Biochemist: The target is a lysozyme from Bacteroidota, and I want to understand the surface that a 63-residue minibinder covers.

The target sequence is MITVNTNCINLIKKFEGLELKPYHGAADRANVFTIGYGTIQYPPTYMGGKAVAMSDPAITEQQATDFLTYEVKQKSQQIDLLLRDDLTPNQFGALISFAYNLGAGSLKQSTLRAKVNANPKDPSIKDEFLKWVYANGQKVQGLVTRRQAEANLYFTP

The starting binder is GWREAIERLKSLDPRTALEEAVPIVQDMERKGAKDDPANAHLEREGLRFLIYLQPAVRALDAQ

The two are predicted to dock like this:
Amino acid sequence: MITVNTNCINLIKKFEGLELKPYHGAADRANVFTIGYGTIQYPPTYMGGKAVAMSDPAITEQQATDFLTYEVKQKSQQIDLLLRDDLTPNQFGALISFAYNLGAGSLKQSTLRAKVNANPKDPSIKDEFLKWVYANGQKVQGLVTRRQAEANLYFTP
Amino acid sequence: GWREAIERLKSLDPRTALEEAVPIVQDMERKGAKDDPANAHLEREGLRFLIYLQPAVRALDAQ
Repeated sequence: MITVNTNCINLIKKFEGLELKPYHGAADRANVFTIGYGTIQYPPTYMGGKAVAMSDPAITEQQATDFLTYEVKQKSQQIDLLLRDDLTPNQFGALISFAYNLGAGSLKQSTLRAKVNANPKDPSIKDEFLKWVYANGQKVQGLVTRRQAEANLYFTP
Repeated sequence: GWREAIERLKSLDPRTALEEAVPIVQDMERKGAKDDPANAHLEREGLRFLIYLQPAVRALDAQ
């Protein structure tokens, strides 16, 4: 059974931020709207799983957390197939956060995944997280900070 | 300001948008945008913008 722990959810919350009313984010495509911790489509149990619309009512923080938890569980099922089955909840949670942020495809093709699968205690795994800090060839501090937090979670017993 | 700069990026091709977005995000980071609630969301949105654009640009660079 895939277990998504509170440390994973809290890490993602820290970096995604919270908005209780619908908004059109700066990077959103036309007619894509966001609420909560980056939710663009509600889970099936809320409003029929429709896409977020600007006319939708405000949500509570608990609802935003529930939406994020659903989305993280969906992501976790996708990446569980890529990883060994004996990772700790914190190790798994760090990799979920990585894939949530950068995509499961990035994890699938990474040396990070290869090293985790070969030896999850390899101390060089930290360096593999920290490779993913560039945009257009330039180091971006927000990415450094996030990758460092993910590496720290991975090595927290 | 930063919001207008980010809004202009939406009309650009992915490569040009990524090239221009990086210095905008770095400027927000240097000036502490995250320390002001009105600007913290722009910094987070700018980071999302960089992430959304990178796969498209990487595909172009691979070909």

Structural biologist: The binder spans the target's stretch from E16 to A27, a helical patch at N101 and L102, and the segment from Y134 to L143. These structures and all the binding changes are computed, with nothing measured at the bench. Each candidate is compared with the template, the best design so far.

Biochemist: Binder Q26 hydrogen-bonds to the backbone of target K139, and binder I51 rests against target N101, L102 and L143. Should I prioritize Q26H with I51Q?

Structural biologist: No, predicted binding falls sharply, and no reliable bound arrangement emerges. A polar amide may be uncomfortable between the target's leucines, but the histidine could also be responsible.

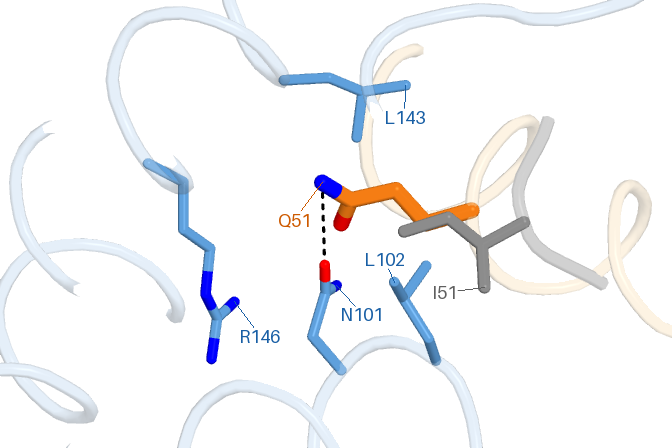
Binder change I51Q near target N101, L102 and L143, with the old side chain gray, the new one orange and target residues blue. Here and below, any dashes link polar atoms that lie close in one sampled model; the text counts only contacts that most of the models share.

Biochemist: In the binder's third helix, F49 lies against target A27, and L50 against target A135 and V140. Tell me what F49Y with L50F does to affinity.

Structural biologist: It lowers predicted affinity greatly, leaving the binder's placement uncertain. Both side chains grow, so crowding is plausible at either position.

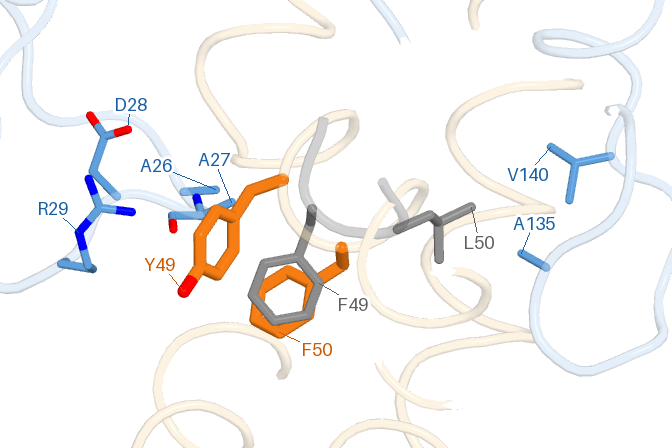
F49Y and L50F laid onto the earlier design's pose, near target A27, A135 and V140.

Biochemist: Binder E45 hydrogen-bonds to the backbone of target A26. What does E45Q do to affinity?

Structural biologist: It lowers it in the prediction. The glutamine only grazes target Y23, the hydrogen bond disappears, and binder K10 loses its contact with target A26. A charged carboxylate probably holds that backbone better than a neutral amide does.

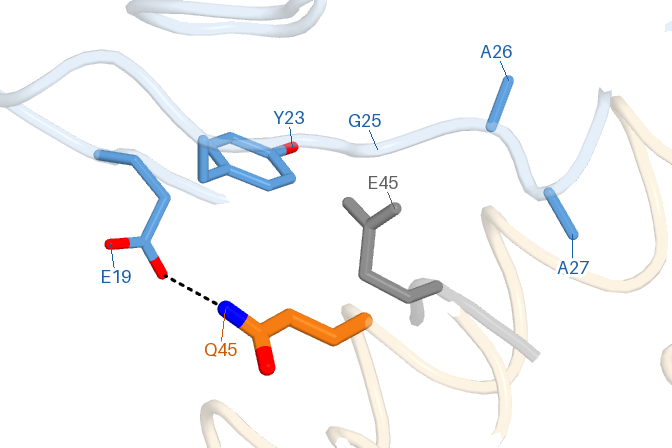
E45Q near target Y23, G25 and A26.

Biochemist: Back to binder Q26 and its bond to the target's K139 backbone. Does Q26Y alone weaken the interaction?

Structural biologist: Yes, it is predicted to weaken it severely, with no dependable docking. A rigid ring may fit poorly here, which could also apply to the earlier histidine.

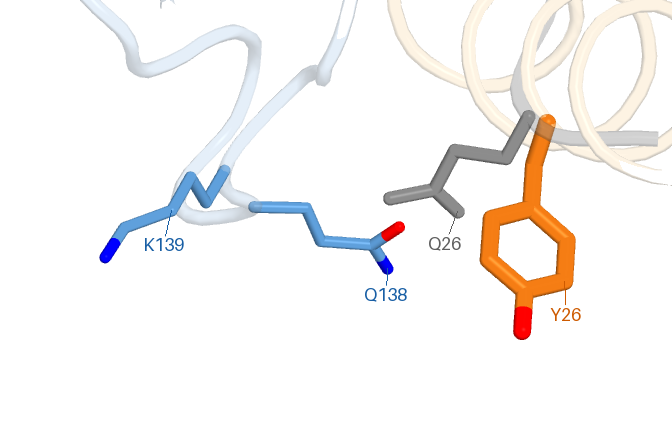
Q26Y beside target Q138 and K139.

Biochemist: Binder E29 touches target Q141 and hydrogen-bonds to the backbone of Q141 and G142, while binder L47 sits against that same glycine. Should I prioritize E29L with L47M?

Structural biologist: No, expected binding drops steeply, and the complex is poorly defined. Leucine's side chain cannot accept backbone hydrogen bonds, which offers an explanation, though methionine's part is unresolved.

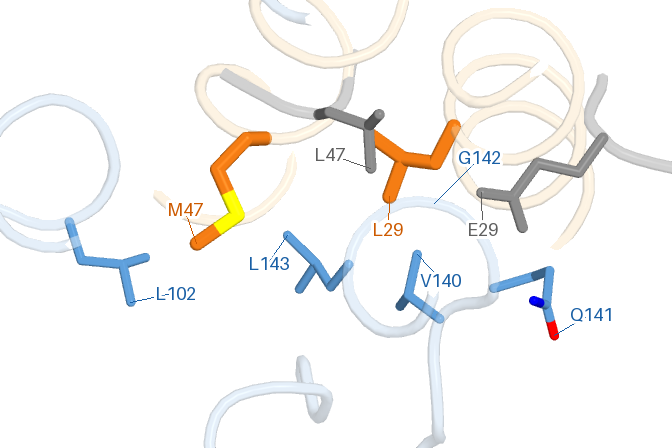
E29L and L47M near target Q141, G142 and L143.

Biochemist: In the first helix, binder K10 leans on target A26. Tell me what K10R does to affinity.

Structural biologist: It raises predicted affinity, so this candidate becomes the template. The arginine brushes target H24, G25, A26 and D28. Its broad, positively charged tip may suit a loop offering backbone carbonyls and an aspartate, although such light contacts make that tentative.

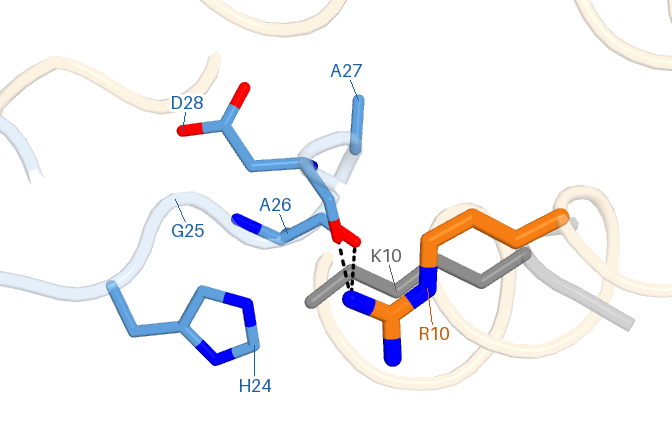
K10R beside the target loop from H24 to D28.

Biochemist: In this template, binder E45 lies against target Y23 and G25 and still bonds to the A26 backbone. What does E45Q do here?

Structural biologist: It again lowers predicted affinity. Glutamine keeps the Y23 contact but loses the hydrogen bond, and binder I6 parts from target A26. A new salt bridge between binder R44 and target E19 apparently cannot compensate.

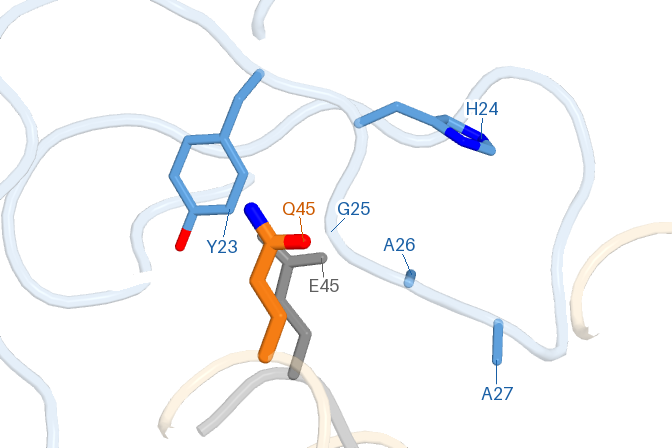
E45Q near target Y23, G25 and A26.

Biochemist: Binder E29 still bonds to the backbone of target Q141 and G142. Does E29K weaken the interaction?

Structural biologist: Yes, the predicted interaction is far weaker, with no convincing binding mode. This change comes alone, so position 29 is implicated directly. Backbone NH groups at the start of a helix welcome a carboxylate, and lysine probably offers them the wrong charge and no acceptor.

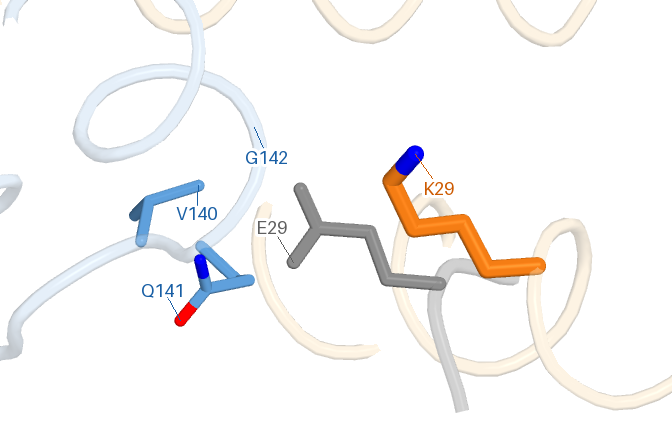
E29K near target V140, Q141 and G142.

Biochemist: The binder's own E19 skims target N136, and its E45 holds the target's A26 backbone. Should I prioritize E19D with E45L?

Structural biologist: No, predicted binding falls a long way, and the binder has no settled position. Given the glutamine results, I suspect the loss of E45's carboxylate, but the aspartate may contribute.

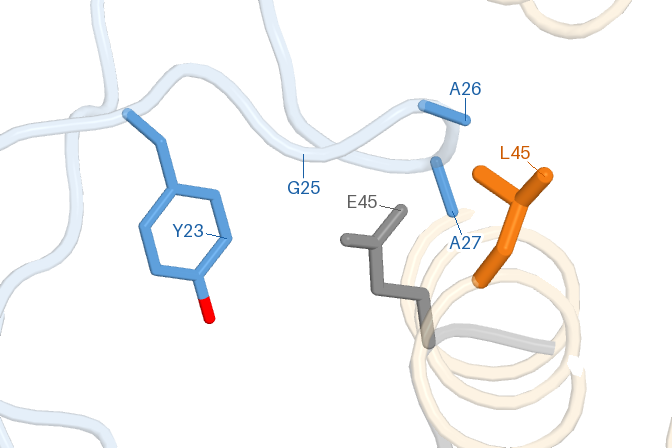
E45L laid onto the earlier design's pose, near target Y23, G25 and A26.

Biochemist: Take binder E19 alone, with its faint contact to target N136. Tell me what E19L does to affinity.

Structural biologist: It lowers it, according to the prediction. Leucine touches N136 just as faintly, so the contacts don't explain the decline.

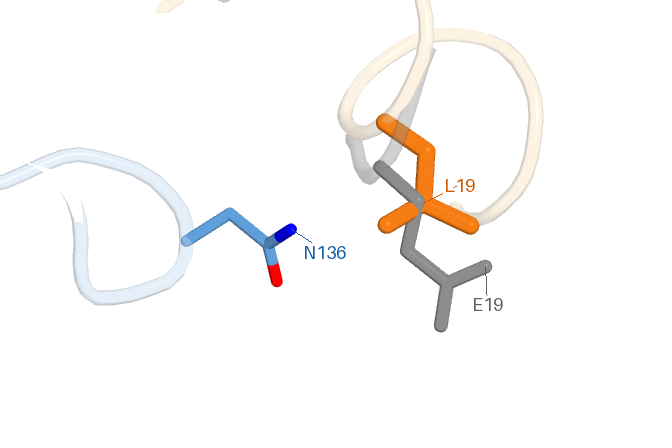
E19L beside target N136.

Biochemist: Binder R3 grazes target H24, and binder L47 now rests on target G142 and L143. What does R3E with L47Y do to affinity?

Structural biologist: It lowers expected affinity. The glutamate has no persistent target contact, and the tyrosine meets V140 and G142, giving up L143. Binder I51 and Y52 gain contacts with target N101 and A27, respectively, yet that is not enough. Either the charge reversal or the larger ring could be costly.

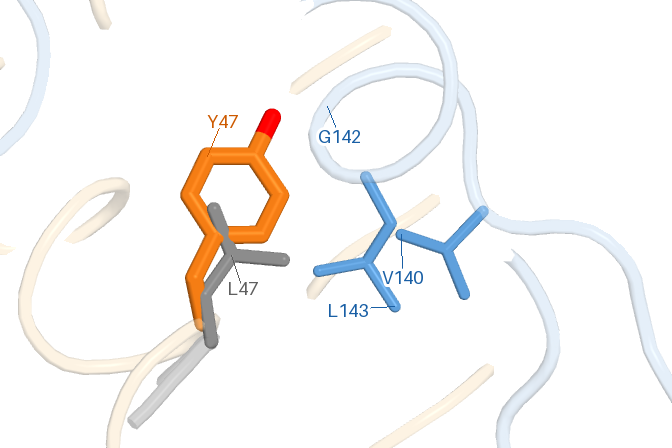
L47Y near target V140, G142 and L143.

Biochemist: Binder R10 lightly touches target H24, G25, A26 and D28. Does R10I weaken the interaction?

Structural biologist: Yes, the modelled interaction weakens greatly. Those contacts give way to backbone hydrogen bonds from binder I10 and L12 to target R29. That suggests a shifted fit, perhaps because a short, branched hydrocarbon cannot engage the loop as arginine does.

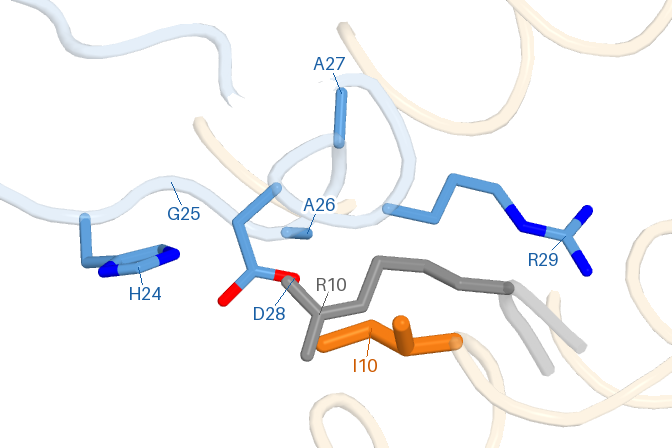
R10I near the target loop from H24 to R29.

Biochemist: Should I prioritize R10F, putting a ring where the binder's arginine brushes that loop?

Structural biologist: No, predicted binding falls, though less than with isoleucine. Phenylalanine settles against target A26, D28 and R29, but contact alone seems insufficient. I infer that this position prefers a long, positive side chain that donates hydrogen bonds.

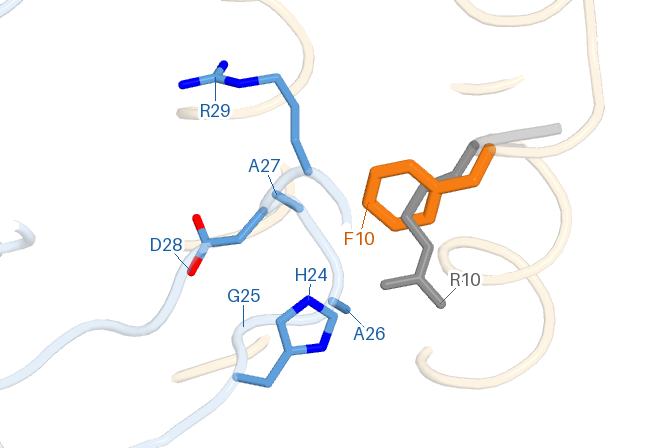
R10F near target A26, D28 and R29.

Biochemist: Binder F49 sits against target A27. Tell me what F49W does to affinity.

Structural biologist: It lowers predicted affinity dramatically. Tryptophan still touches A27, so the contacts give no clear reason. Together with the earlier tyrosine candidate, it hints at little room beyond a phenyl ring.

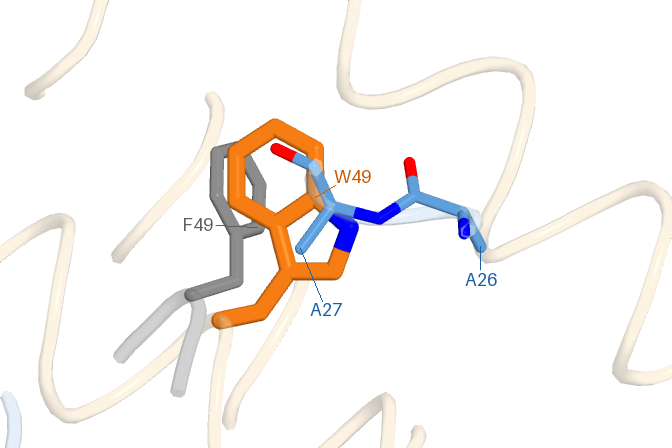
F49W beside target A26 and A27.

Biochemist: Binder Q26 bonds to the target's K139 backbone. Binder H41 touches target G17 and E19, hydrogen-bonding to E19 and the L18 backbone. What does Q26L with H41R do to affinity?

Structural biologist: It raises predicted affinity, and both changes enter the template. Leucine trades the hydrogen bond for packing against target Q138 and V140. Arginine lies along target E19 and Y23, forming a salt bridge with E19. Binder E29 also gains contact with target V140, and binder I51 with target N101.

Nonpolar packing and charge pairing could both help, and I cannot divide the credit. The K139 bond appears dispensable, so the earlier rings at position 26 may have suffered from their shape.

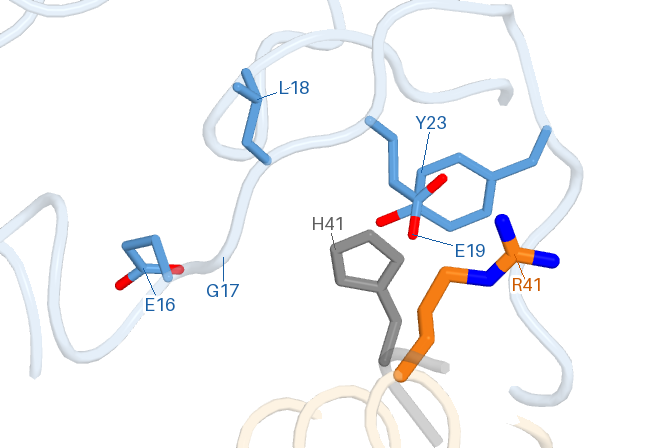
H41R near target G17, L18, E19 and Y23.

Biochemist: Binder E19 still skims target N136, and binder L50 touches target A135 and V140. Does E19K with L50I weaken the interaction?

Structural biologist: No, the predicted interaction is essentially unaffected, and the template stays. Lysine grazes N136, while isoleucine keeps A135 but loses V140. Position 19 may simply prefer a long polar side chain of either charge, unless the changes offset each other.

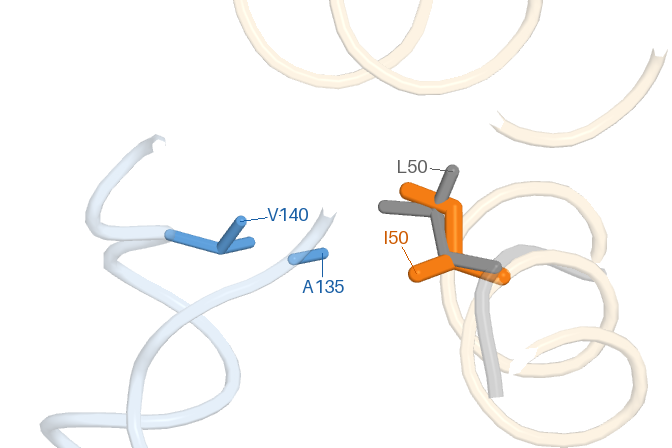
L50I near target A135 and V140.

Biochemist: Binder E20 has no lasting target contact. Should I prioritize E20Q together with L50I, again replacing the leucine against target A135 and V140?

Structural biologist: There is no particular reason to, as predicted binding is about the same. Glutamine stays clear of the target, and isoleucine now touches both A135 and V140. Binder R10 gains packing against target D28, and binder V22 against target N136, without evident benefit. Position 50 seems to tolerate either of these similarly sized side chains, but neither change is kept.

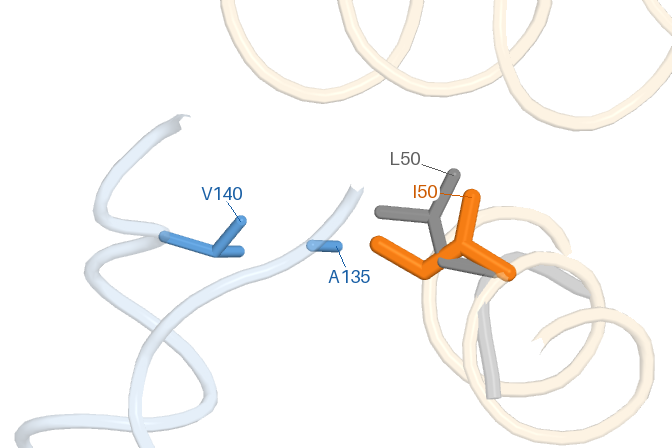
L50I beside target A135 and V140.

Biochemist: Binder E43 also makes no consistent contact with the target. Tell me what E43L does to affinity.

Structural biologist: It leaves predicted affinity roughly unchanged, so the template stands. Leucine stays away from the target too, which probably explains the indifference. Binder E29 loses its contact with target V140 at no apparent cost.

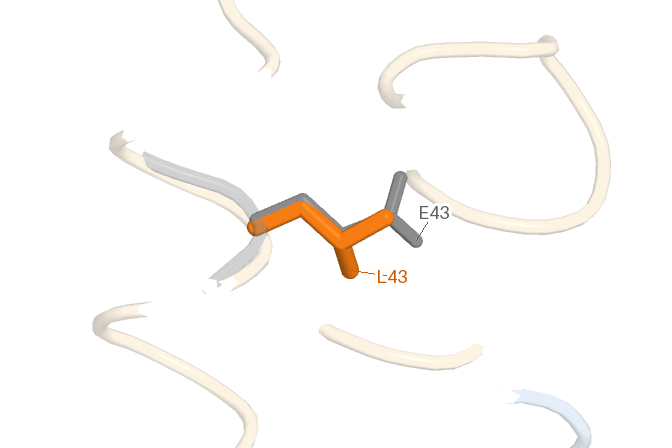
E43L, with no target residue close enough to be drawn.

Biochemist: Binder E29 lies against target V140 and Q141 and bonds to the Q141 and G142 backbone, while binder L47 touches G142. What does E29R with L47F do to affinity?

Structural biologist: It lowers predicted affinity sharply, and no trustworthy complex emerges. Arginine, like lysine, lacks the carboxylate that seems to suit this backbone. Phenylalanine may add crowding, but its effect isn't isolated.

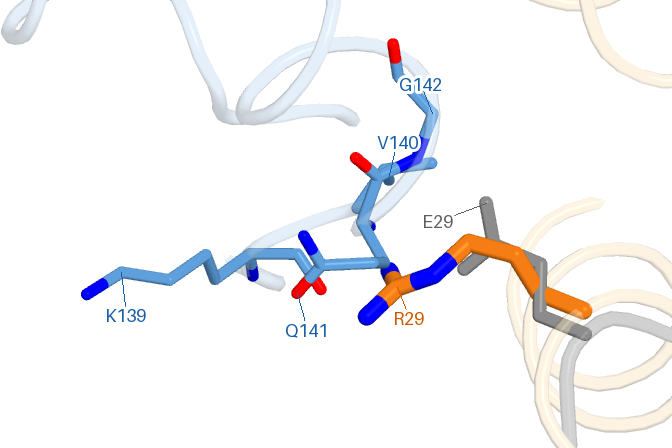
E29R laid onto the earlier design's pose, near target V140, Q141 and G142.

Biochemist: Which design comes out best overall?

Structural biologist: The one carrying K10R, Q26L and H41R. Its predicted binding is far better than that of the starting binder, and its interface is modelled with confidence.

Its sequence is GWREAIERLRSLDPRTALEEAVPIVLDMERKGAKDDPANARLEREGLRFLIYLQPAVRALDAQ

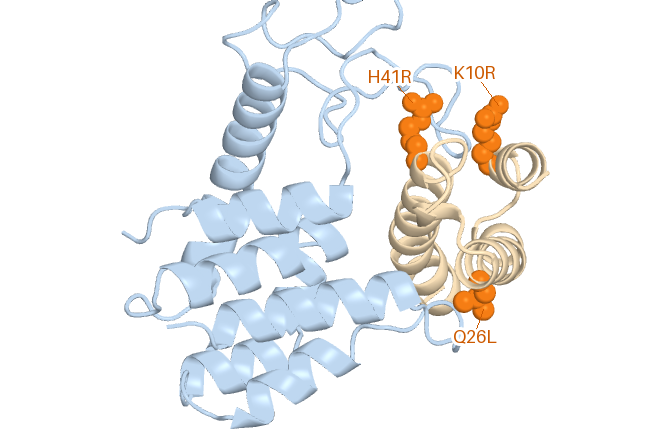
The final complex, with the target pale blue, the binder pale orange and side chains that differ from the start as orange spheres.

Biochemist: So what does this target want from a binder?

Structural biologist: The predictions favor glutamates at binder positions 29 and 45, hydrogen-bonding to the target backbone at Q141 and G142 and at A26, respectively. They favor arginine at 10, which in the final model bonds to the target's A26 backbone and touches A27. They also favor the combination of leucine at 26, against target Q138 and V140, and arginine at 41, paired with target E19.

Between these sit modest hydrophobic side chains: binder L47 against target G142, F49 against A27, leucine or isoleucine at 50 against A135 and V140, and I51 against N101, L102 and L143. The evidence for 47 and 51 comes only from paired changes. Binder R44 and R48 both engage target E16, though neither is varied.

The predictions argue against removing the carboxylate at binder position 29 or 45, placing hydrophobic residues at 10 or leucine at 19, and introducing bulky rings such as tyrosine at 26 or tryptophan at 49.